The target was a peptidyl-prolyl cis-trans isomerase, a class of enzyme that speeds rotation about the peptide bond preceding proline. Its site combined strands with adjoining helices and loops, presenting charged side chains among hydrophobic patches.

Target sequence: MAGRVEAGAVVTIAYELRDADGALLDDEGASVAYLHGGHGGLFPKVEAALEGAGVGHELTLTLEPEDAFGDYDATLLRVESRDAFPEVLTEGMRFEGVPGDETQEGDGRIYTVTGIADEQVVVDGNHPLAGERLWFRCRVTDVRPATADEIRHGHAHGEHAPEDEAQDVDDDRR

The binder was an antibody Fv, whose residues are marked HC (heavy chain) or LC (light chain); unmarked residues belong to the target. Numbering runs sequentially along each chain rather than following an antibody scheme.

Starting design: VH: QVQLKQSDAELVKPGASVKISCKASGYDDDLYLMHWVKQKPEQGLDWIGYIDAGWDSIKYNEKFKDKVTLTADKSSSTASMHLNSLTSEDSAVYFCKREYSGDDYWGQGTTLTVSS VL: DILMTQSHKFMSTSVGDRVSITCKASQDVFNDLAWYQQKPGRSPKVLIYSASKRYTGVPDRFTGSGSGTDFTLTISNVQSEDLTDYFCQQSFNNTWTFGVGTKLELK

Here is the predicted structure of the unmutated complex.
Amino acid sequence: MAGRVEAGAVVTIAYELRDADGALLDDEGASVAYLHGGHGGLFPKVEAALEGAGVGHELTLTLEPEDAFGDYDATLLRVESRDAFPEVLTEGMRFEGVPGDETQEGDGRIYTVTGIADEQVVVDGNHPLAGERLWFRCRVTDVRPATADEIRHGHAHGEHAPEDEAQDVDDDRR
Amino acid sequence: QVQLKQSDAELVKPGASVKISCKASGYDDDLYLMHWVKQKPEQGLDWIGYIDAGWDSIKYNEKFKDKVTLTADKSSSTASMHLNSLTSEDSAVYFCKREYSGDDYWGQGTTLTVSS
Amino acid sequence: DILMTQSHKFMSTSVGDRVSITCKASQDVFNDLAWYQQKPGRSPKVLIYSASKRYTGVPDRFTGSGSGTDFTLTISNVQSEDLTDYFCQQSFNNTWTFGVGTKLELK
């Protein structure tokens, strides 16, 4: 009864997230605490599968792009003039918005450099895992009632709470 | 390239025990989340359970938990299923199958015949 | 305990026809539904995973649809090699359950 995964609980899981090739995407031994109940702290499909679970419960799921970081959007792959970018430029550099493209201002999207040529730069505004099928498994390690502050803020606090919970909410806008 | 090879068919007497093995090859985490499935002639498939050597966890379908013991040996990349107290109801083809996102790797099946 | 129901053990069709095989789950399994083809004496082969995703090398005449509790495998332009057995399987919540299967036969 007490310690069941339900809305208003803070749930801690040990987990693995892997890509379709089996490569581990987070550090070995990864753990996270989240506020259960659709607050965006964890993929909705995973929250649904954990509903009613107790400590020690194990779960394995396939997450299609629609269950995770979304489909790849080819319109977010842009080829832009080299002149719009800093003179020192390397693949993997990230920019807020597309340099030189005023029509995309304010979308909050991060574009990553994926190709550099003499006159052109290729940037990609997709989440790095967009379009990827993921394999997820976890074990519930703790379940506790959320505090009033956690409920008001809509996310878990303290140990194992990810620094990125607010940023994960932004993925739902994309 | 990726392959699950199961042990040969078995003919055994009622009351005996048998071990069916499944050797994985062709990729790095060969034994993570190996499932076992039973198929009786002209019938559907019954899920037996899985063994996950990476998390040292085993889950059984309640229907089989007193019949089956699952083990795994990482050093030989072999998962095994031990069936005890055999009866004619245990006569079936048994498959191993790896669970990994999008994979369709089944063993070739092992036919078990329990006959007096 | 999630039950998977295929309402027809046998279905008759003709080469070139369109046929739909249905599968119903006793509770929500989201998109964790696969369709398998199995020929006599062989291991099952996946056709569709995640309810609607075609496995590599599977002809596009095989289409999966549905989510939650109601799922359909549709075979358009049935070929003679398609006249065999089909199973649905759920994999939600760390358990597997199979439908009893549907044998597709020549009319």

All structures and changes in binding were computed, and none was confirmed by measurement. Each mutant was built on the running best, initially the starting design, and compared with it.

The first mutant, HC S57F with HC Y100E, was predicted to be a large regression. HC S57 in CDR-H2 had hydrogen-bonded to E58, and HC Y100 in CDR-H3 had rested against R18 and G22. The mutations removed a hydrogen-bond donor and an aromatic surface, but the mutant could not be placed reliably, so its contacts offered no explanation.

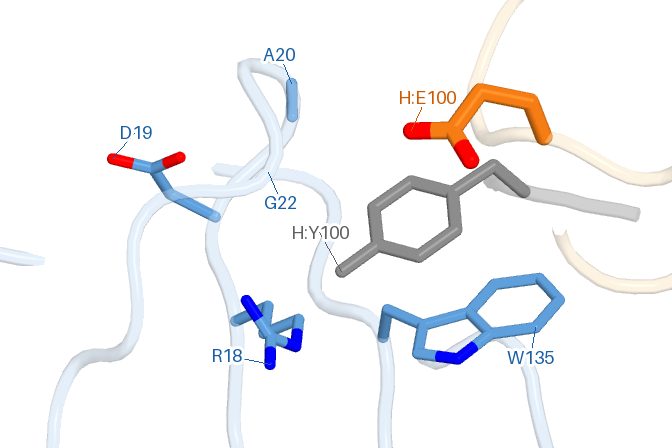
HC Y100E near R18, G22 and W135, with the old side chain gray, the new one orange and target residues blue. Only one of the repeated predictions is pictured each time, with dashes for its possible hydrogen bonds; the description keeps to bonds found in a majority of the models.

With LC D32Q and LC S50T in place, the binder was predicted to bind worse. In CDR-L1, glutamine reached L61 and the T62 backbone but gave up the aspartate's salt bridge to K45. In CDR-L2, threonine kept the hydrogen bond to E64 and also touched T62. The lost charge pair may have outweighed these additions.

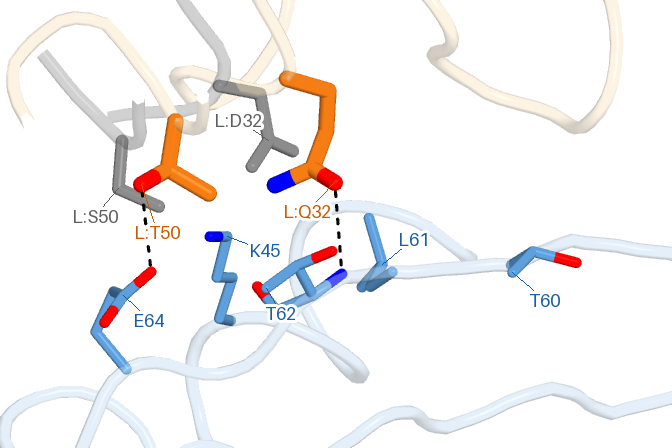
LC D32Q and LC S50T with K45, L61, T62 and E64.

After HC Y100F and LC Y49F, modelled binding moved upward. Each mutation removed a hydroxyl while keeping the ring. HC F100 added A20 and W135 to its contacts with R18 and G22, perhaps because the less polar ring suited that patch. LC F49, in the framework, stayed against R133 without the former hydrogen bond. Both mutations were carried forward.

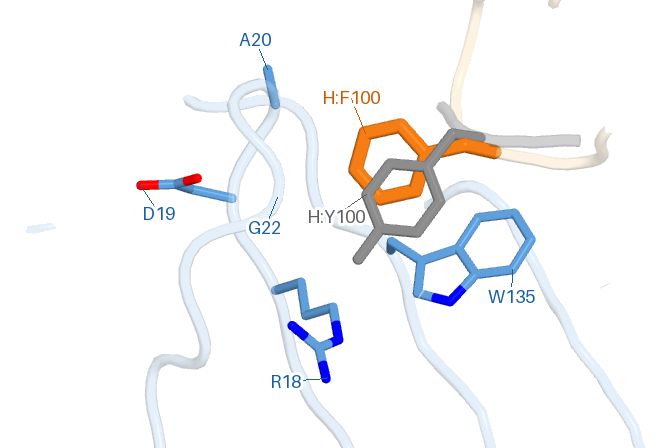
HC Y100F with R18, A20, G22 and W135.

HC S101A with LC F92W gave a binder predicted to be tighter than the running best. The alanine in CDR-H3 lay against W135 as serine had, and the tryptophan in CDR-L3 met the same K45, A48, A49 and L61 as phenylalanine. With the partners unchanged, one could only infer that a less polar residue or a broader ring covered them better. Both were kept.

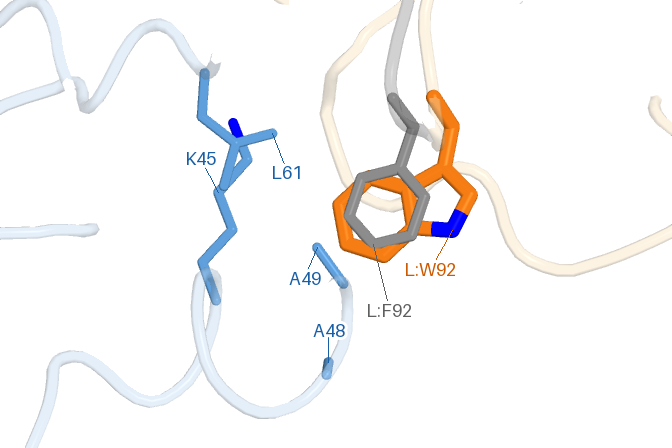
LC F92W with K45, A48, A49 and L61.

HC F100I with LC S50N was expected to come out far behind the running best. Isoleucine retained only R18, losing A20, G22 and W135. Asparagine kept the E64 hydrogen bond and added one to the T62 backbone, although nearby LC N31 lost its bond to D67. A branched side chain seemed unable to span the surface covered by the flat ring.

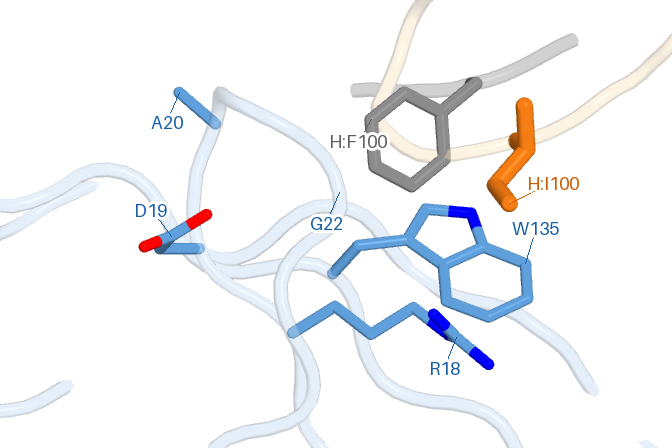
HC F100I with R18, A20, G22 and W135.

Predicted affinity for the LC N31I and LC F49Y mutant fell sharply. The amide of LC N31, in CDR-L1, had hydrogen-bonded to both K45 and D67, whereas isoleucine held no lasting contact. Tyrosine restored the bond to R133. Since that tyrosine had been present in the starting design, the lost amide was the likelier cause.

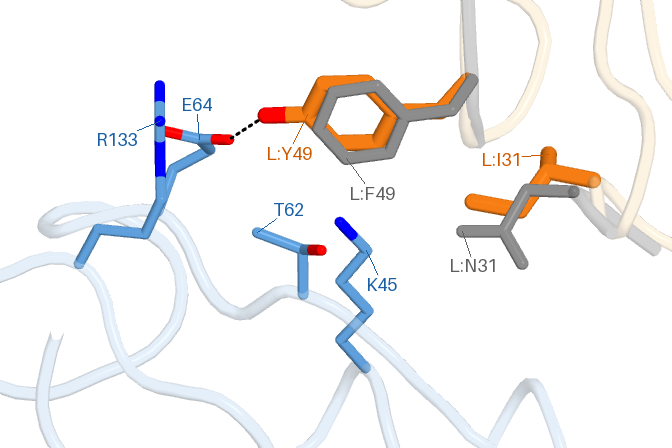
LC N31I and LC F49Y with K45, E64 and R133, the old binder overlaid on the new pose.

LC N31L with LC N93L was a predicted regression. Leucine at LC 31 likewise lost the bonds to K45 and D67. In CDR-L3, LC L93 settled against A49, which asparagine had only grazed, but elsewhere HC W55 lost its bond to E16. The added hydrophobic contact apparently could not offset the polar losses.

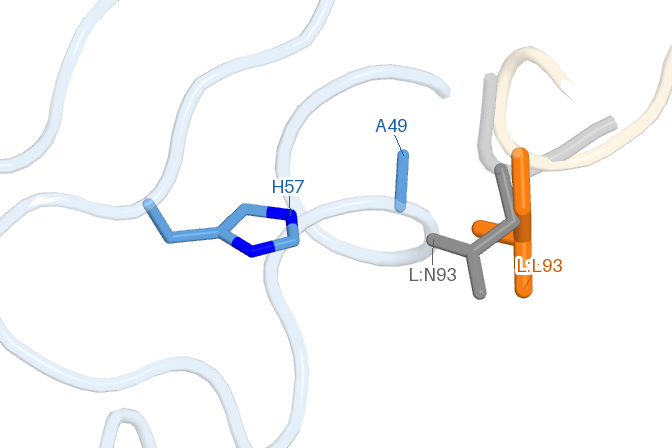
LC N93L with A49 and H57.

With HC L33W and HC D52S, the binder was expected to bind less well. In CDR-H1, tryptophan kept the leucine's contact with T60 but exchanged W135 for R137. In CDR-H2, the short, neutral serine scarcely reached R137, with which aspartate had formed a salt bridge. Either change could have been responsible.

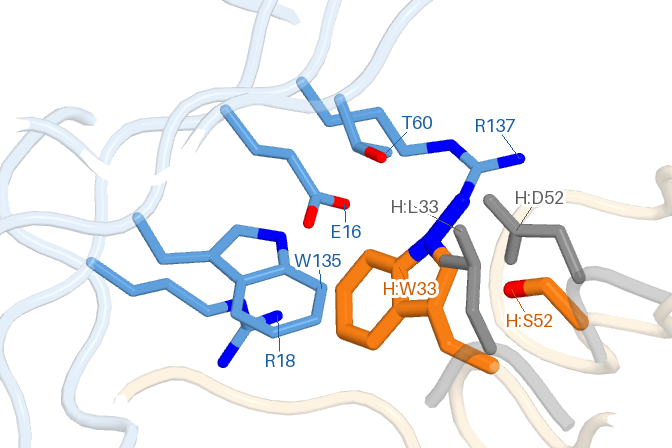
HC L33W and HC D52S with T60, W135 and R137.

After LC D32Q and LC N94Y, modelled binding moved steeply downward. Glutamine again replaced the K45 salt bridge, this time with a neutral hydrogen bond, and neighboring LC N31 lost both its bonds. Tyrosine in CDR-L3 lay against L59 as asparagine had, so its bulk brought no new partner. Disruption around K45 probably contributed.

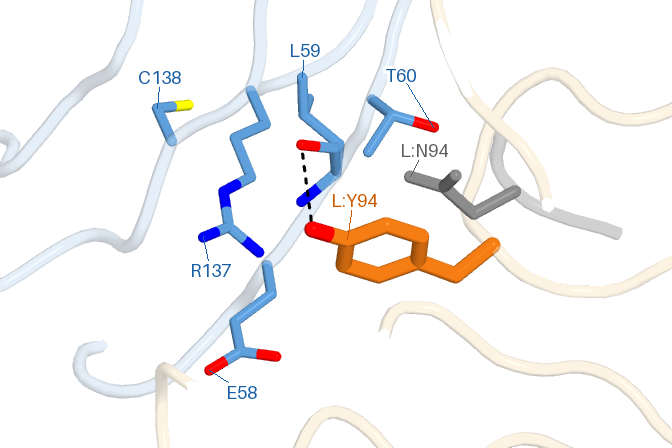
LC N94Y with E58, L59 and T60.

LC D32E with LC F49V produced a predicted tighter binder. Glutamate, one methylene longer than aspartate, kept the K45 salt bridge while reaching L61 and hydrogen-bonding to the T62 backbone. Valine largely withdrew from R133, suggesting that a ring there was dispensable. Glutamate appeared to combine the reach of glutamine with the charge of aspartate, although its effect was not isolated. This mutant became the running best.

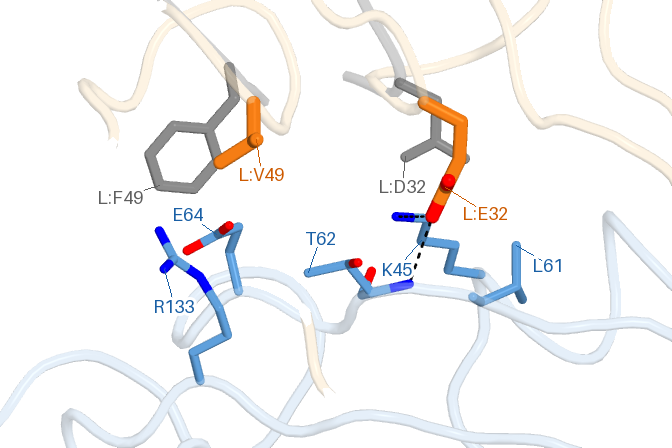
LC D32E and LC F49V with K45, L61, T62 and R133.

LC E32M with LC W92L was expected to finish well behind. Methionine still lay against K45 and L61 but formed neither the salt bridge nor the T62 bond. Leucine touched only A49, leaving much of the tryptophan's patch uncovered. Both mutations thinned the contacts around K45, which probably explained the size of the loss.

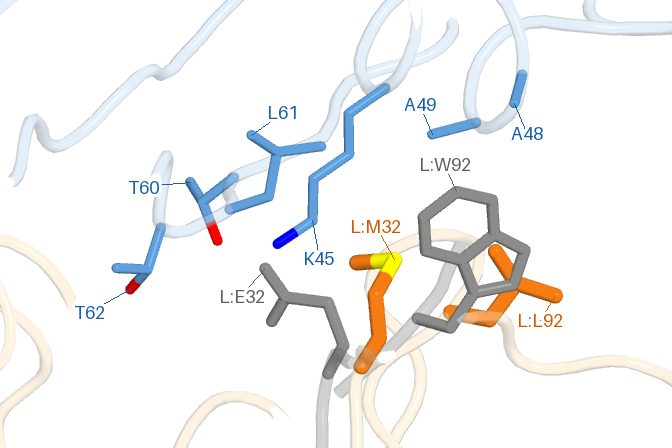
LC E32M and LC W92L with K45, A48, A49, L61 and T62.

Predicted affinity for HC D52G with LC N31M dropped greatly. Glycine abandoned the R137 salt bridge, and methionine made neither of the asparagine's bonds to K45 and D67. HC W55 also slipped away from E16 and E58. Polar contacts were thus lost on both chains, and their separate costs could not be resolved.

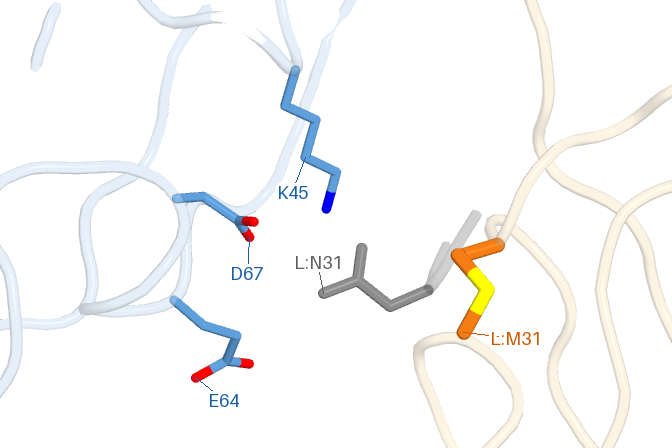
LC N31M with K45, E64 and D67.

HC D52Y with HC E99T brought little predicted change. Tyrosine gave up the salt bridge but lay against E16, W135 and R137 and hydrogen-bonded to E16. Threonine in CDR-H3 lost the glutamate's bond to T60 and most of its contact with W135. Unlike serine or glycine, tyrosine at HC 52 may have replaced the charge pair with other contacts. The running best was retained.

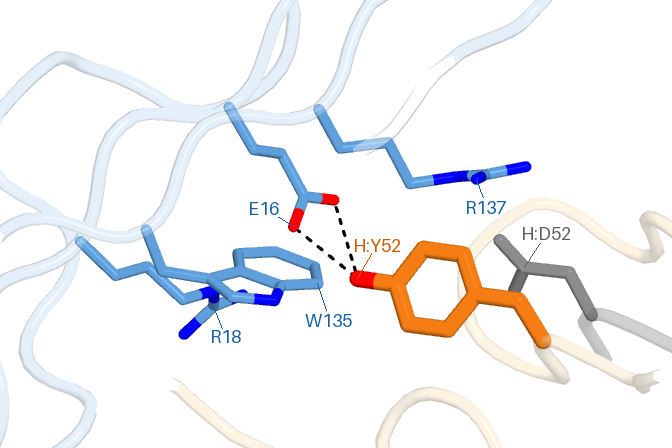
HC D52Y with E16, W135 and R137.

With HC G102L and LC S91K, the binder was predicted to bind about the same. Leucine in CDR-H3 reached A20, T62 and R133, where glycine had only brushed W135, but HC F100 lost its own contact with W135. Lysine in CDR-L3 remained as marginal as serine near T60. Gains and losses may have cancelled, and neither mutation was kept.

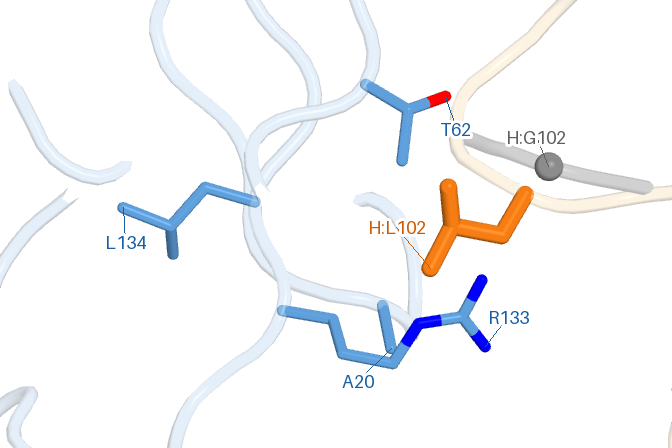
HC G102L with A20, T62 and R133.

After HC Y50F and LC N93S, modelled binding moved neither up nor down appreciably. Removing the hydroxyl in CDR-H2 eliminated a hydrogen bond to E58, and serine lost the asparagine's faint contact with H57. Both interactions therefore seemed peripheral, and the running best stood.

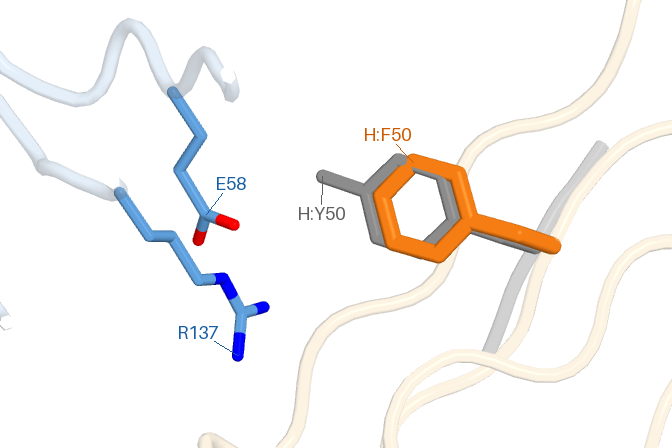
HC Y50F with E58 and R137.

HC A101L with LC N31S gave a predicted looser binder. Leucine lay against A20, T62, R133, L134 and W135, which was far more than alanine managed, although HC L33 lost W135 and R137. Serine, though polar, did not maintain the bonds to K45 and D67. Its shorter reach may have masked any benefit from the leucine.

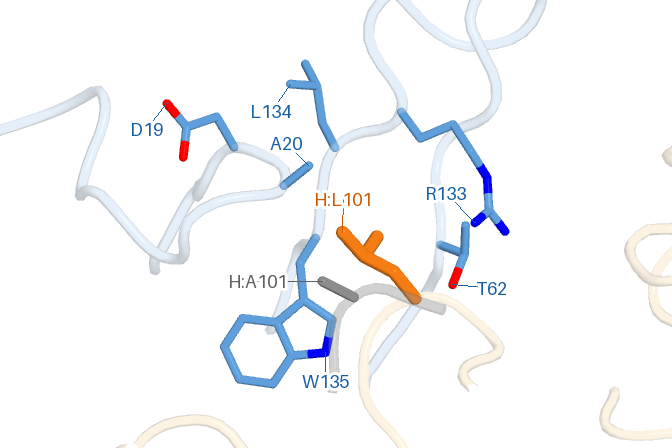
HC A101L with A20, T62, R133, L134 and W135, the old binder overlaid on the new pose.

HC W55I with LC N93Y was expected to fall far behind. The CDR-H2 tryptophan had spread across E16, E58, R137, C138 and R139, hydrogen-bonding to E16 and, through its backbone, to R139. Isoleucine kept only R137, and the binder shifted on the target. Tyrosine at the already marginal LC 93 found no stable partner, so loss of the indole was the likelier cause.

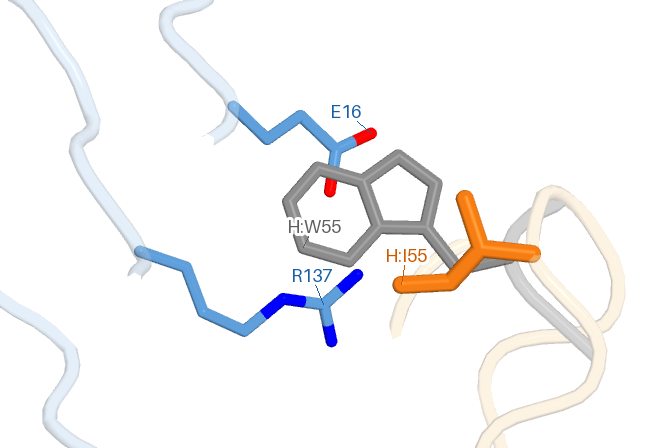
HC W55I with E16 and R137, the old binder overlaid on the new pose.

The best design overall carried HC Y100F, HC S101A, LC D32E, LC Y49V and LC F92W. It was predicted to bind far better than the starting design, with a confidently modelled interface.

Final design: VH: QVQLKQSDAELVKPGASVKISCKASGYDDDLYLMHWVKQKPEQGLDWIGYIDAGWDSIKYNEKFKDKVTLTADKSSSTASMHLNSLTSEDSAVYFCKREFAGDDYWGQGTTLTVSS VL: DILMTQSHKFMSTSVGDRVSITCKASQDVFNELAWYQQKPGRSPKVLIVSASKRYTGVPDRFTGSGSGTDFTLTISNVQSEDLTDYFCQQSWNNTWTFGVGTKLELK

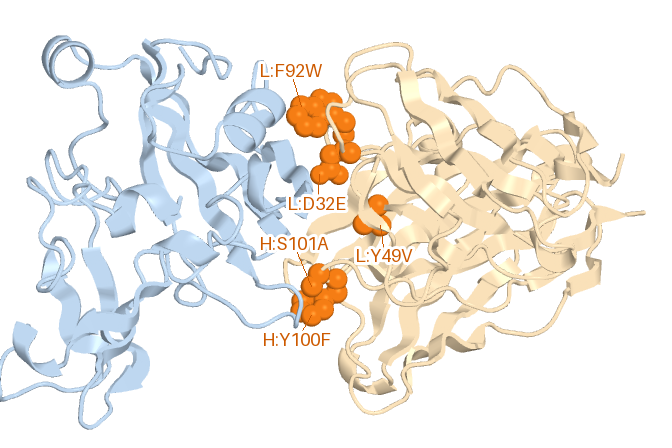
The final complex, with the target pale blue, the binder pale orange and side chains differing from the start as orange spheres.

Because mutations came in pairs, preferences at single positions remained inferences. The predictions favored broad aromatic side chains on three patches: HC W55 across E16, R137 and R139; HC F100 over R18, G22 and W135; and LC W92 against K45, A48, A49 and L61. They also favored a long acidic residue at LC 32, pairing with K45 and reaching the T62 backbone, and asparagine at LC 31, linking K45 and D67. R137 was suited by aspartate at HC 52, with tyrosine a possible alternative. LC 49 needed no ring, and the HC Y50 hydroxyl appeared optional. The changes to avoid were aliphatic replacements for the three main aromatics, neutral residues at LC 32, hydrophobic residues or serine at LC 31, and small neutral residues at HC 52.